Nanobody substitutions against ribosomal RNA small subunit methyltransferase J

The target, ribosomal RNA small subunit methyltransferase J from unclassified Gammaproteobacteria: MNINFLSKKMLHRLREASLRNELIARAMGALPKERPYIVDATAGLGRDSLILAALGFEITMLERSPILHTELQKALKAAKKILPDTTARLRLIHADAIDWLKALPNDQHPDIIYLDPLFPESKKSASVNKEMVMLRNLLGKEHDHADLFETAMTCAKLRVVVKRSRLASNIVERAANFSLTGKSCRFDIYLVPILKRH

The starting nanobody, numbered sequentially along its chain: QVQLQESGGGLVQAGGSLRLSCAASGTIFDFLASGWYRQAPGKERELVAGIYRGGETNYADSVKGRFTISRDNAKNTVYLQMNSLKPEDTAVYYCAVRVPRPGGFRPSKLYWGQGTQVTVSS

Structure prediction before any mutation:
Amino acid sequence: MNINFLSKKMLHRLREASLRNELIARAMGALPKERPYIVDATAGLGRDSLILAALGFEITMLERSPILHTELQKALKAAKKILPDTTARLRLIHADAIDWLKALPNDQHPDIIYLDPLFPESKKSASVNKEMVMLRNLLGKEHDHADLFETAMTCAKLRVVVKRSRLASNIVERAANFSLTGKSCRFDIYLVPILKRH
Amino acid sequence: QVQLQESGGGLVQAGGSLRLSCAASGTIFDFLASGWYRQAPGKERELVAGIYRGGETNYADSVKGRFTISRDNAKNTVYLQMNSLKPEDTAVYYCAVRVPRPGGFRPSKLYWGQGTQVTVSS
């Protein structure tokens, strides 16, 4: 699997990106001049974090797959030459998100935790090929999505943002405070109290 | 560095109204979020109302419909309008704000006021 942050399509998207036209930036509660600190708990291919970093957010990307982490690391190194300001706002950590978040001191818990879990909503194909099975195993600890969500709600200081396909069910049996719906995806926003109990 | 000053507390009869103000001073002008908490003697501090920069609000169930949080960005001030007050609303009310800290992959910082006493008599 090869990750390319410098494709013609990606560079065009980064040049055109704005706080108003990128739905993910609106989901983070984008401010004209100020940016909350984000942890992307499921970095995957890193595209969402790259867009956010281009818009001025600082992001810690967590990726537990050794293969995806290695490819992300290579992609970030190559992108640093062309996108030095954007990549300076990205930090990549090889870690399981639940373990990493639980080990954080409270004063380091992020403002926003972003979740984009791999959810194959329709499992109707009889002939799942080898690459699909490998991709799910590579990314799939899908059975802990509820644990990841609960951990995120415990750690985030302002909100948990969950990316879903447009018509997917909620990640858990808890209604989002609100949602932002685009053409192909939506972002479910879970607000946390702005003040942690002592 | 941010300093918060609450005002508007005091003694009021049940059914009355108070307006709490929280004025922020220092080097900040934009909060990611702000809010009010309260603590009665022997009880844990609880959320009363919060307001996020985008305008979203959050209220404790016990105050919905009676309390309104608002902010005035020009004055760096957060307000809590408290109507139909009950003796159960008696507490110290604390203002809090969450301020971004750019650079260093750092979360926003939380600032608390010193608190203002609200006492509701029957």

Every structure and binding effect here is computed rather than measured.

1. What happens when S34V in CDR1 joins F105Q and R106M in CDR3? Computed binding goes down sharply. Binder Phe105 lies against target Tyr37, Glu58, Ile59 and Arg89 through Arg91; glutamine keeps only Tyr37 and adds a hydrogen bond to Thr60. The other two positions make little contact, so the lost ring is the likeliest cause. The starting design remains the template.

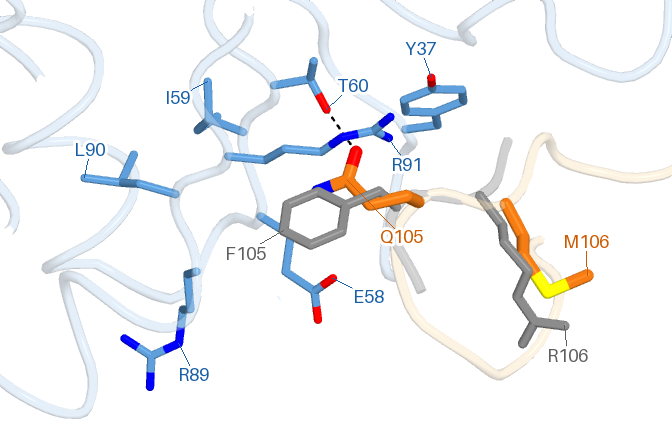
F105Q and R106M near target Tyr37, Glu58 and Thr60, with old side chains gray, new ones orange and target residues blue. Throughout, dashed lines are the polar contacts of just the one model drawn; the text follows the consensus of the predictions, so the two can differ.

2. How do D30G in CDR1 and R98K and S108G in CDR3 fare together? The calculation disfavors them. Binder Gly30 leaves target Glu34, Lys98 trades a hydrogen bond to the target's Ile194 backbone for a salt bridge with Asp111, and Gly108 lacks the hydroxyl that bonds to Asp111. The new charge pairing apparently cannot offset the losses.

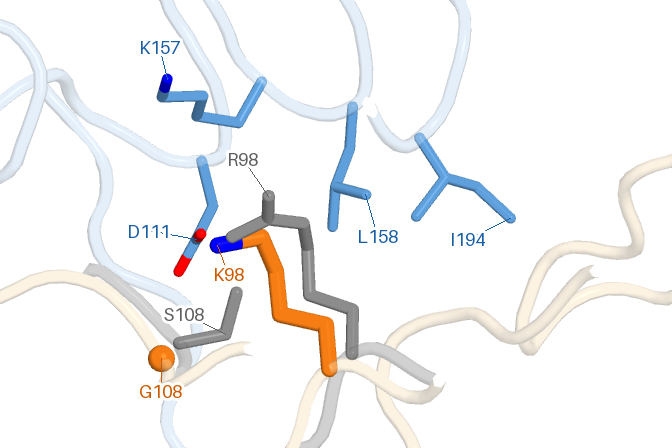
R98K and S108G beside target Asp111, Lys157 and Ile194.

3. What about A33R and S34P in CDR1, with F105S in CDR3? The variant is predicted to bind far worse, and cannot be placed reliably. Serine cannot cover the patch that binder Phe105 does, but arginine beside target Ile194 or a backbone-restricting proline could also be responsible.

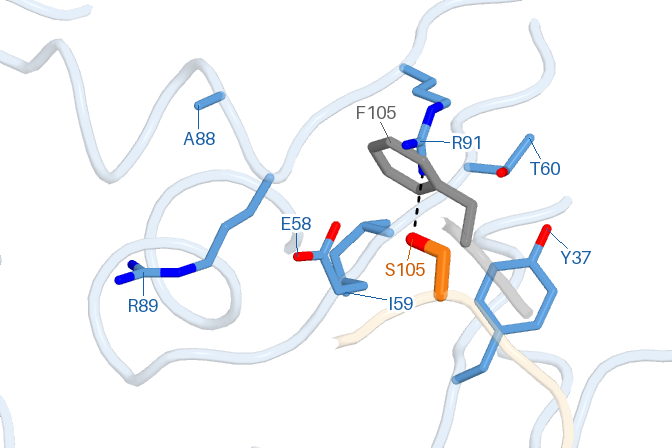
F105S near target Tyr37, Glu58 and Arg91.

4. Can CDR3 take R98V and S108L? The pair is predicted to be very harmful, again leaving the binding geometry uncertain. In the template, binder Arg98 hydrogen-bonds to the target's Ile194 backbone and Ser108 to Asp111. Neither greasy replacement has a side chain capable of that, which may explain the drop.

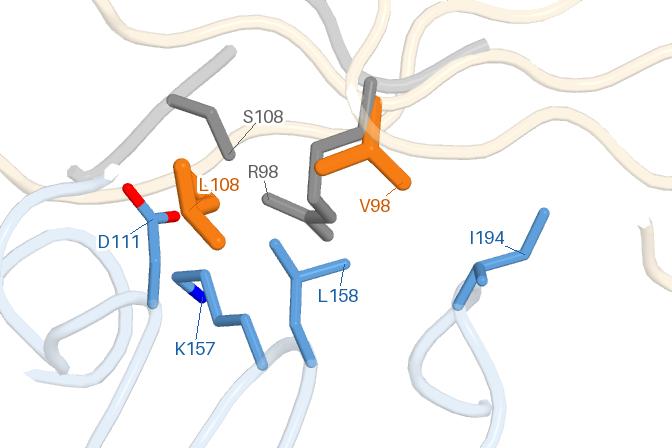
R98V and S108L, laid onto the earlier pose, near target Asp111, Lys157 and Ile194.

5. What does R53S do in CDR2? Computed binding goes up. Binder Arg53 only rests against target Leu31, whereas serine keeps that contact and hydrogen-bonds to the backbone of Gly29. A short hydroxyl side chain seems to suit this loop. The variant becomes the template.

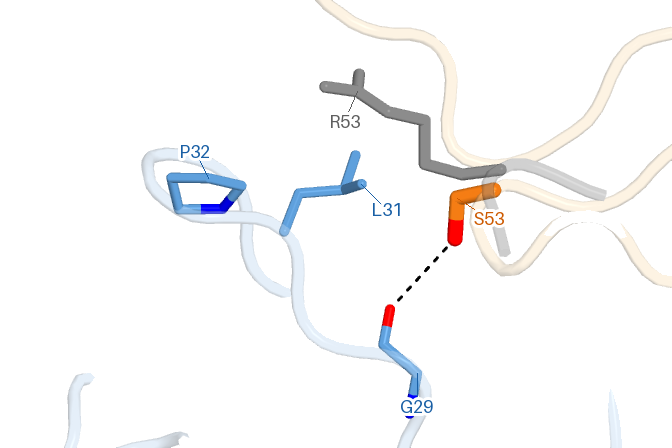
R53S beside target Gly29, Leu31 and Pro32.

6. Where do F31I in CDR1, N58L in CDR2 and L110A in CDR3 lead? The calculation favors the trio, and all are carried forward. Binder position 31 still only grazes target Leu31, Leu58 brushes target Asn177, Val192 and Pro193, and Ala110 gives up Leu195. Meanwhile the binder's framework Tyr37 gains a hydrogen bond to the Ile194 backbone. No single substitution can be credited.

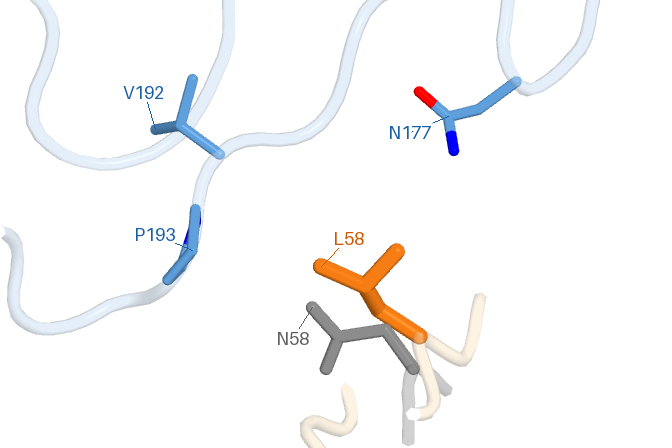
N58L near target Asn177, Val192 and Pro193.

7. And if I31F restores the original CDR1 residue? The reversal is predicted to be harmless, with no real gain. Either side chain merely skims target Leu31, suggesting that the previous improvement came from N58L, L110A or both. The template keeps Ile31.

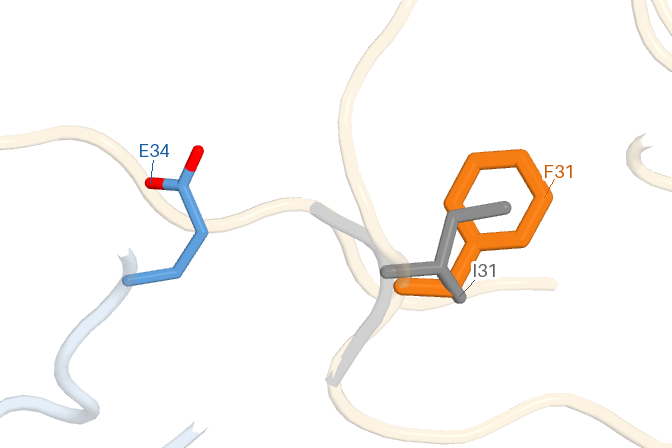
I31F near target Glu34.

8. How does L58R in CDR2 combine with R98H in CDR3? Computed binding goes down. Binder Arg58 gains a hydrogen bond to the target's Leu191 backbone. His98 avoids the like charge of target Lys157, but loses contact with it and the hydrogen bond to Ile194. Arginine's reach at 98 may be worth the repulsion, though a charge at 58 could also be costly.

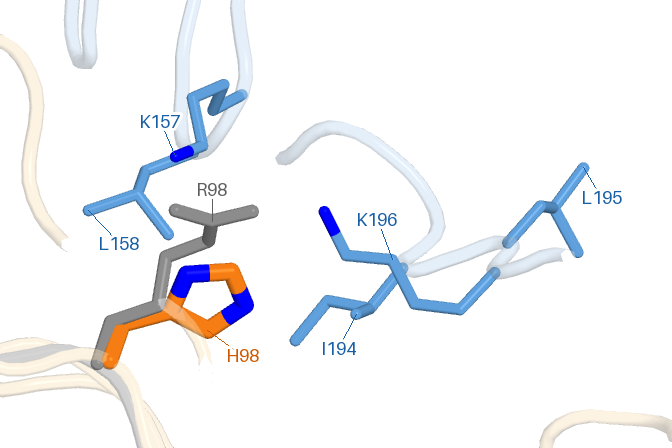
R98H near target Lys157, Leu158 and Ile194.

9. What follows from A33G in CDR1? Computed binding stays about level. Binder Ala33 sits against target Ile194, and glycine nearly loses that contact, so the methyl group seems to contribute little. The template is unchanged.

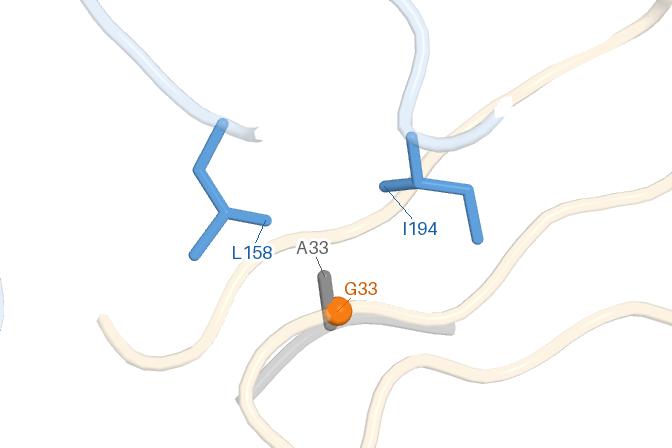
A33G beside target Leu158 and Ile194.

10. How does CDR3 respond to G103E and S108D? The calculation strongly disfavors them and yields no dependable arrangement of the complex. Binder Gly103 lies near target Glu58, and Ser108 bonds to Asp111. Each substitution would put an acid beside an acid, so repulsion is a plausible explanation.

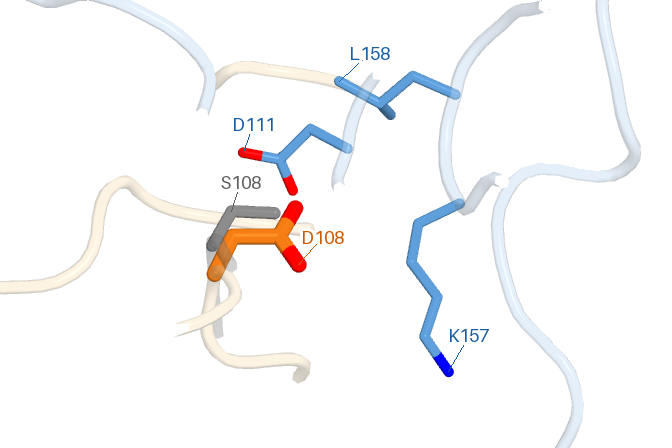
S108D near target Asp111, Lys157 and Leu158.

11. What about A33D in CDR1 with S53D in CDR2? This design is predicted to bind much worse. Binder Asp33 sets a charge against hydrophobic target Ile194, and Asp53 loses serine's bond to the Gly29 backbone, probably because a carboxylate cannot donate a hydrogen bond. Binder Leu32 also leaves target Pro36 and Leu158. A new salt bridge from binder Arg101 to target Glu34 does not rescue the design.

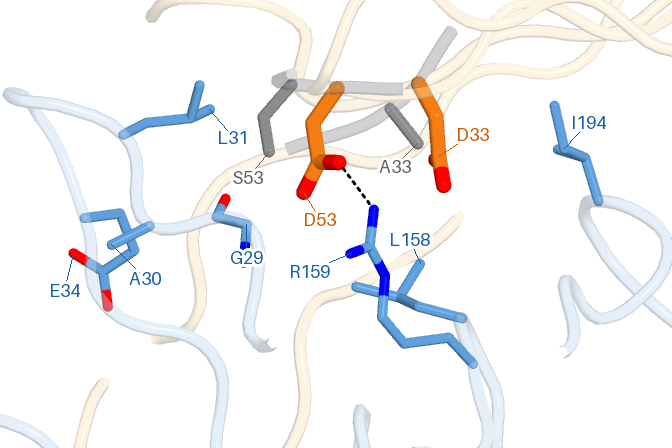
S53D and A33D near target Gly29, Leu31 and Ile194.

12. What does S108R do alone in CDR3? Computed binding goes down steeply. Arginine forms a salt bridge with target Asp111 and reaches Pro36, but binder Leu32 loses Pro36 and Leu158, and Asp30 loses Glu34. The long side chain seems to displace CDR1. Together with the glycine, leucine and aspartate variants, this suggests a site that wants something both small and able to hydrogen-bond.

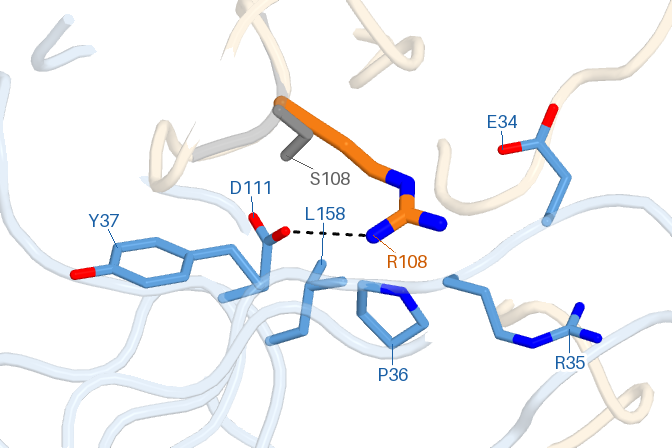
S108R among target Pro36, Asp111 and Leu158.

13. How much does V97N matter, at the base of CDR3? It is predicted to be severely harmful, and the nanobody docks differently. Binder Val97 only grazes target Ile194 and asparagine makes no lasting contact, so direct contacts do not explain this. Valine may support the loop's shape.

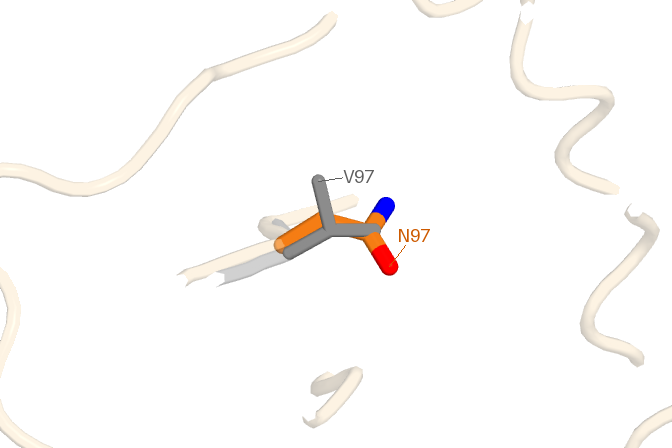
V97N, with the old binder laid onto the new pose and no target residue close enough to draw.

14. What do D30E and A33T do in CDR1? The variant is predicted to bind better and becomes the template. Binder Asp30 touches only target Glu34; the longer glutamate also meets Leu31 and Lys33 and hydrogen-bonds to the Lys33 and Glu34 backbone, despite Glu34's like charge. Binder Thr33 adds target Leu158 to its Ile194 contact. Either substitution may drive the gain, which comes even though binder Arg98 loses its hydrogen bond to Ile194.

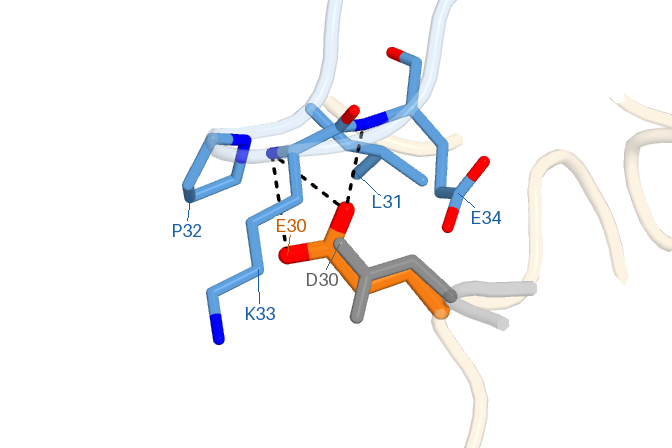
D30E beside target Leu31, Lys33 and Glu34.

15. How does L58F fare in CDR2? The calculation disfavors it heavily. In the current template, binder Leu58 nestles against target Leu191 and Pro193, while phenylalanine holds neither. Binder Ala96 and Arg98 also lose target Ile194. Being hydrophobic is apparently not enough, and the rigid ring may fit poorly.

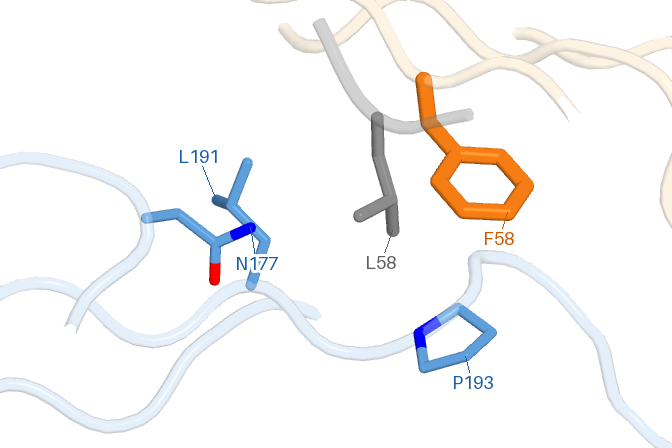
L58F near target Asn177, Leu191 and Pro193.

16. What comes of Y52I, also in CDR2? Computed binding goes far down. Binder Tyr52 spans target Leu158 and Leu191 and hydrogen-bonds to the Val192 backbone; isoleucine retains only Leu191. The binder's Tyr37 and Arg45 also lose target Ile194 and Leu195, respectively. Tyrosine's reach and hydroxyl probably anchor this region.

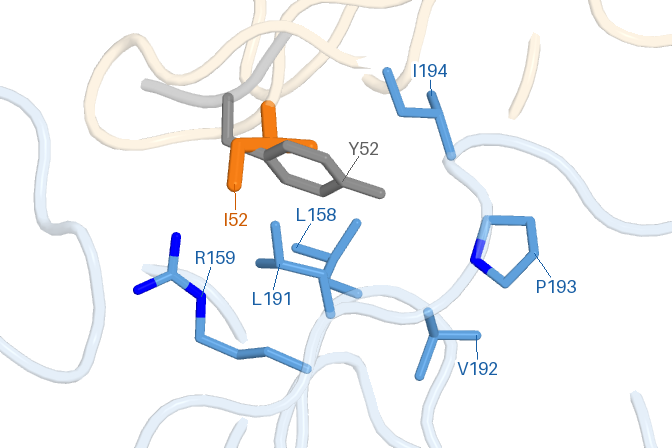
Y52I near target Leu158, Leu191 and Val192.

The best design is the template from step 14, carrying D30E, F31I, A33T, R53S, N58L and L110A. It is predicted to bind far better than the start, with a confidently modelled interface.

Its sequence: QVQLQESGGGLVQAGGSLRLSCAASGTIFEILTSGWYRQAPGKERELVAGIYSGGETLYADSVKGRFTISRDNAKNTVYLQMNSLKPEDTAVYYCAVRVPRPGGFRPSKAYWGQGTQVTVSS

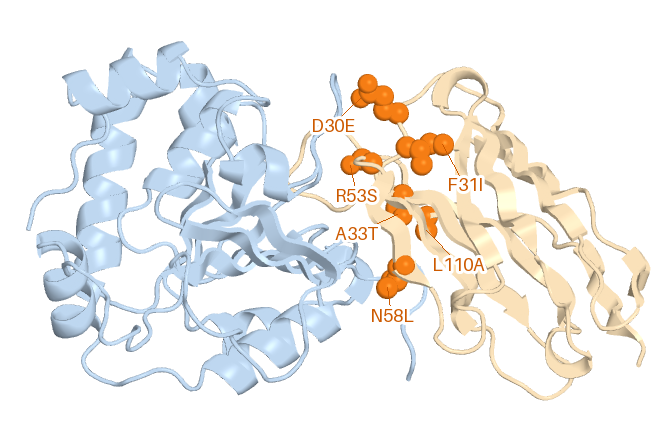
The final complex, with the target pale blue, the binder pale orange and side chains that differ from the start as orange spheres.

What does this target want? The predictions favor covering its hydrophobic Leu158 and the stretch from Leu191 to Leu195, using binder Leu32, a small uncharged residue such as Thr33, Tyr52, Leu58 and framework Tyr37 and Trp112. In CDR3 they favor Phe105 over the patch around target Tyr37 and Glu58, Ser108 bonding to Asp111, and Val97 and Arg98 left in place, although positions 98 and 105 are changed only alongside others. They also favor polar groups that reach the target's loop backbone: binder Ser53 at Gly29 and, less certainly, Glu30 at Lys33 and Glu34.

The predictions argue against charges at binder position 33, acids facing target Glu58 or Asp111, bulky residues at 58 or 108, and removing the rings at 52 or 105. They also give little reason to chase a salt bridge at the expense of an existing close fit.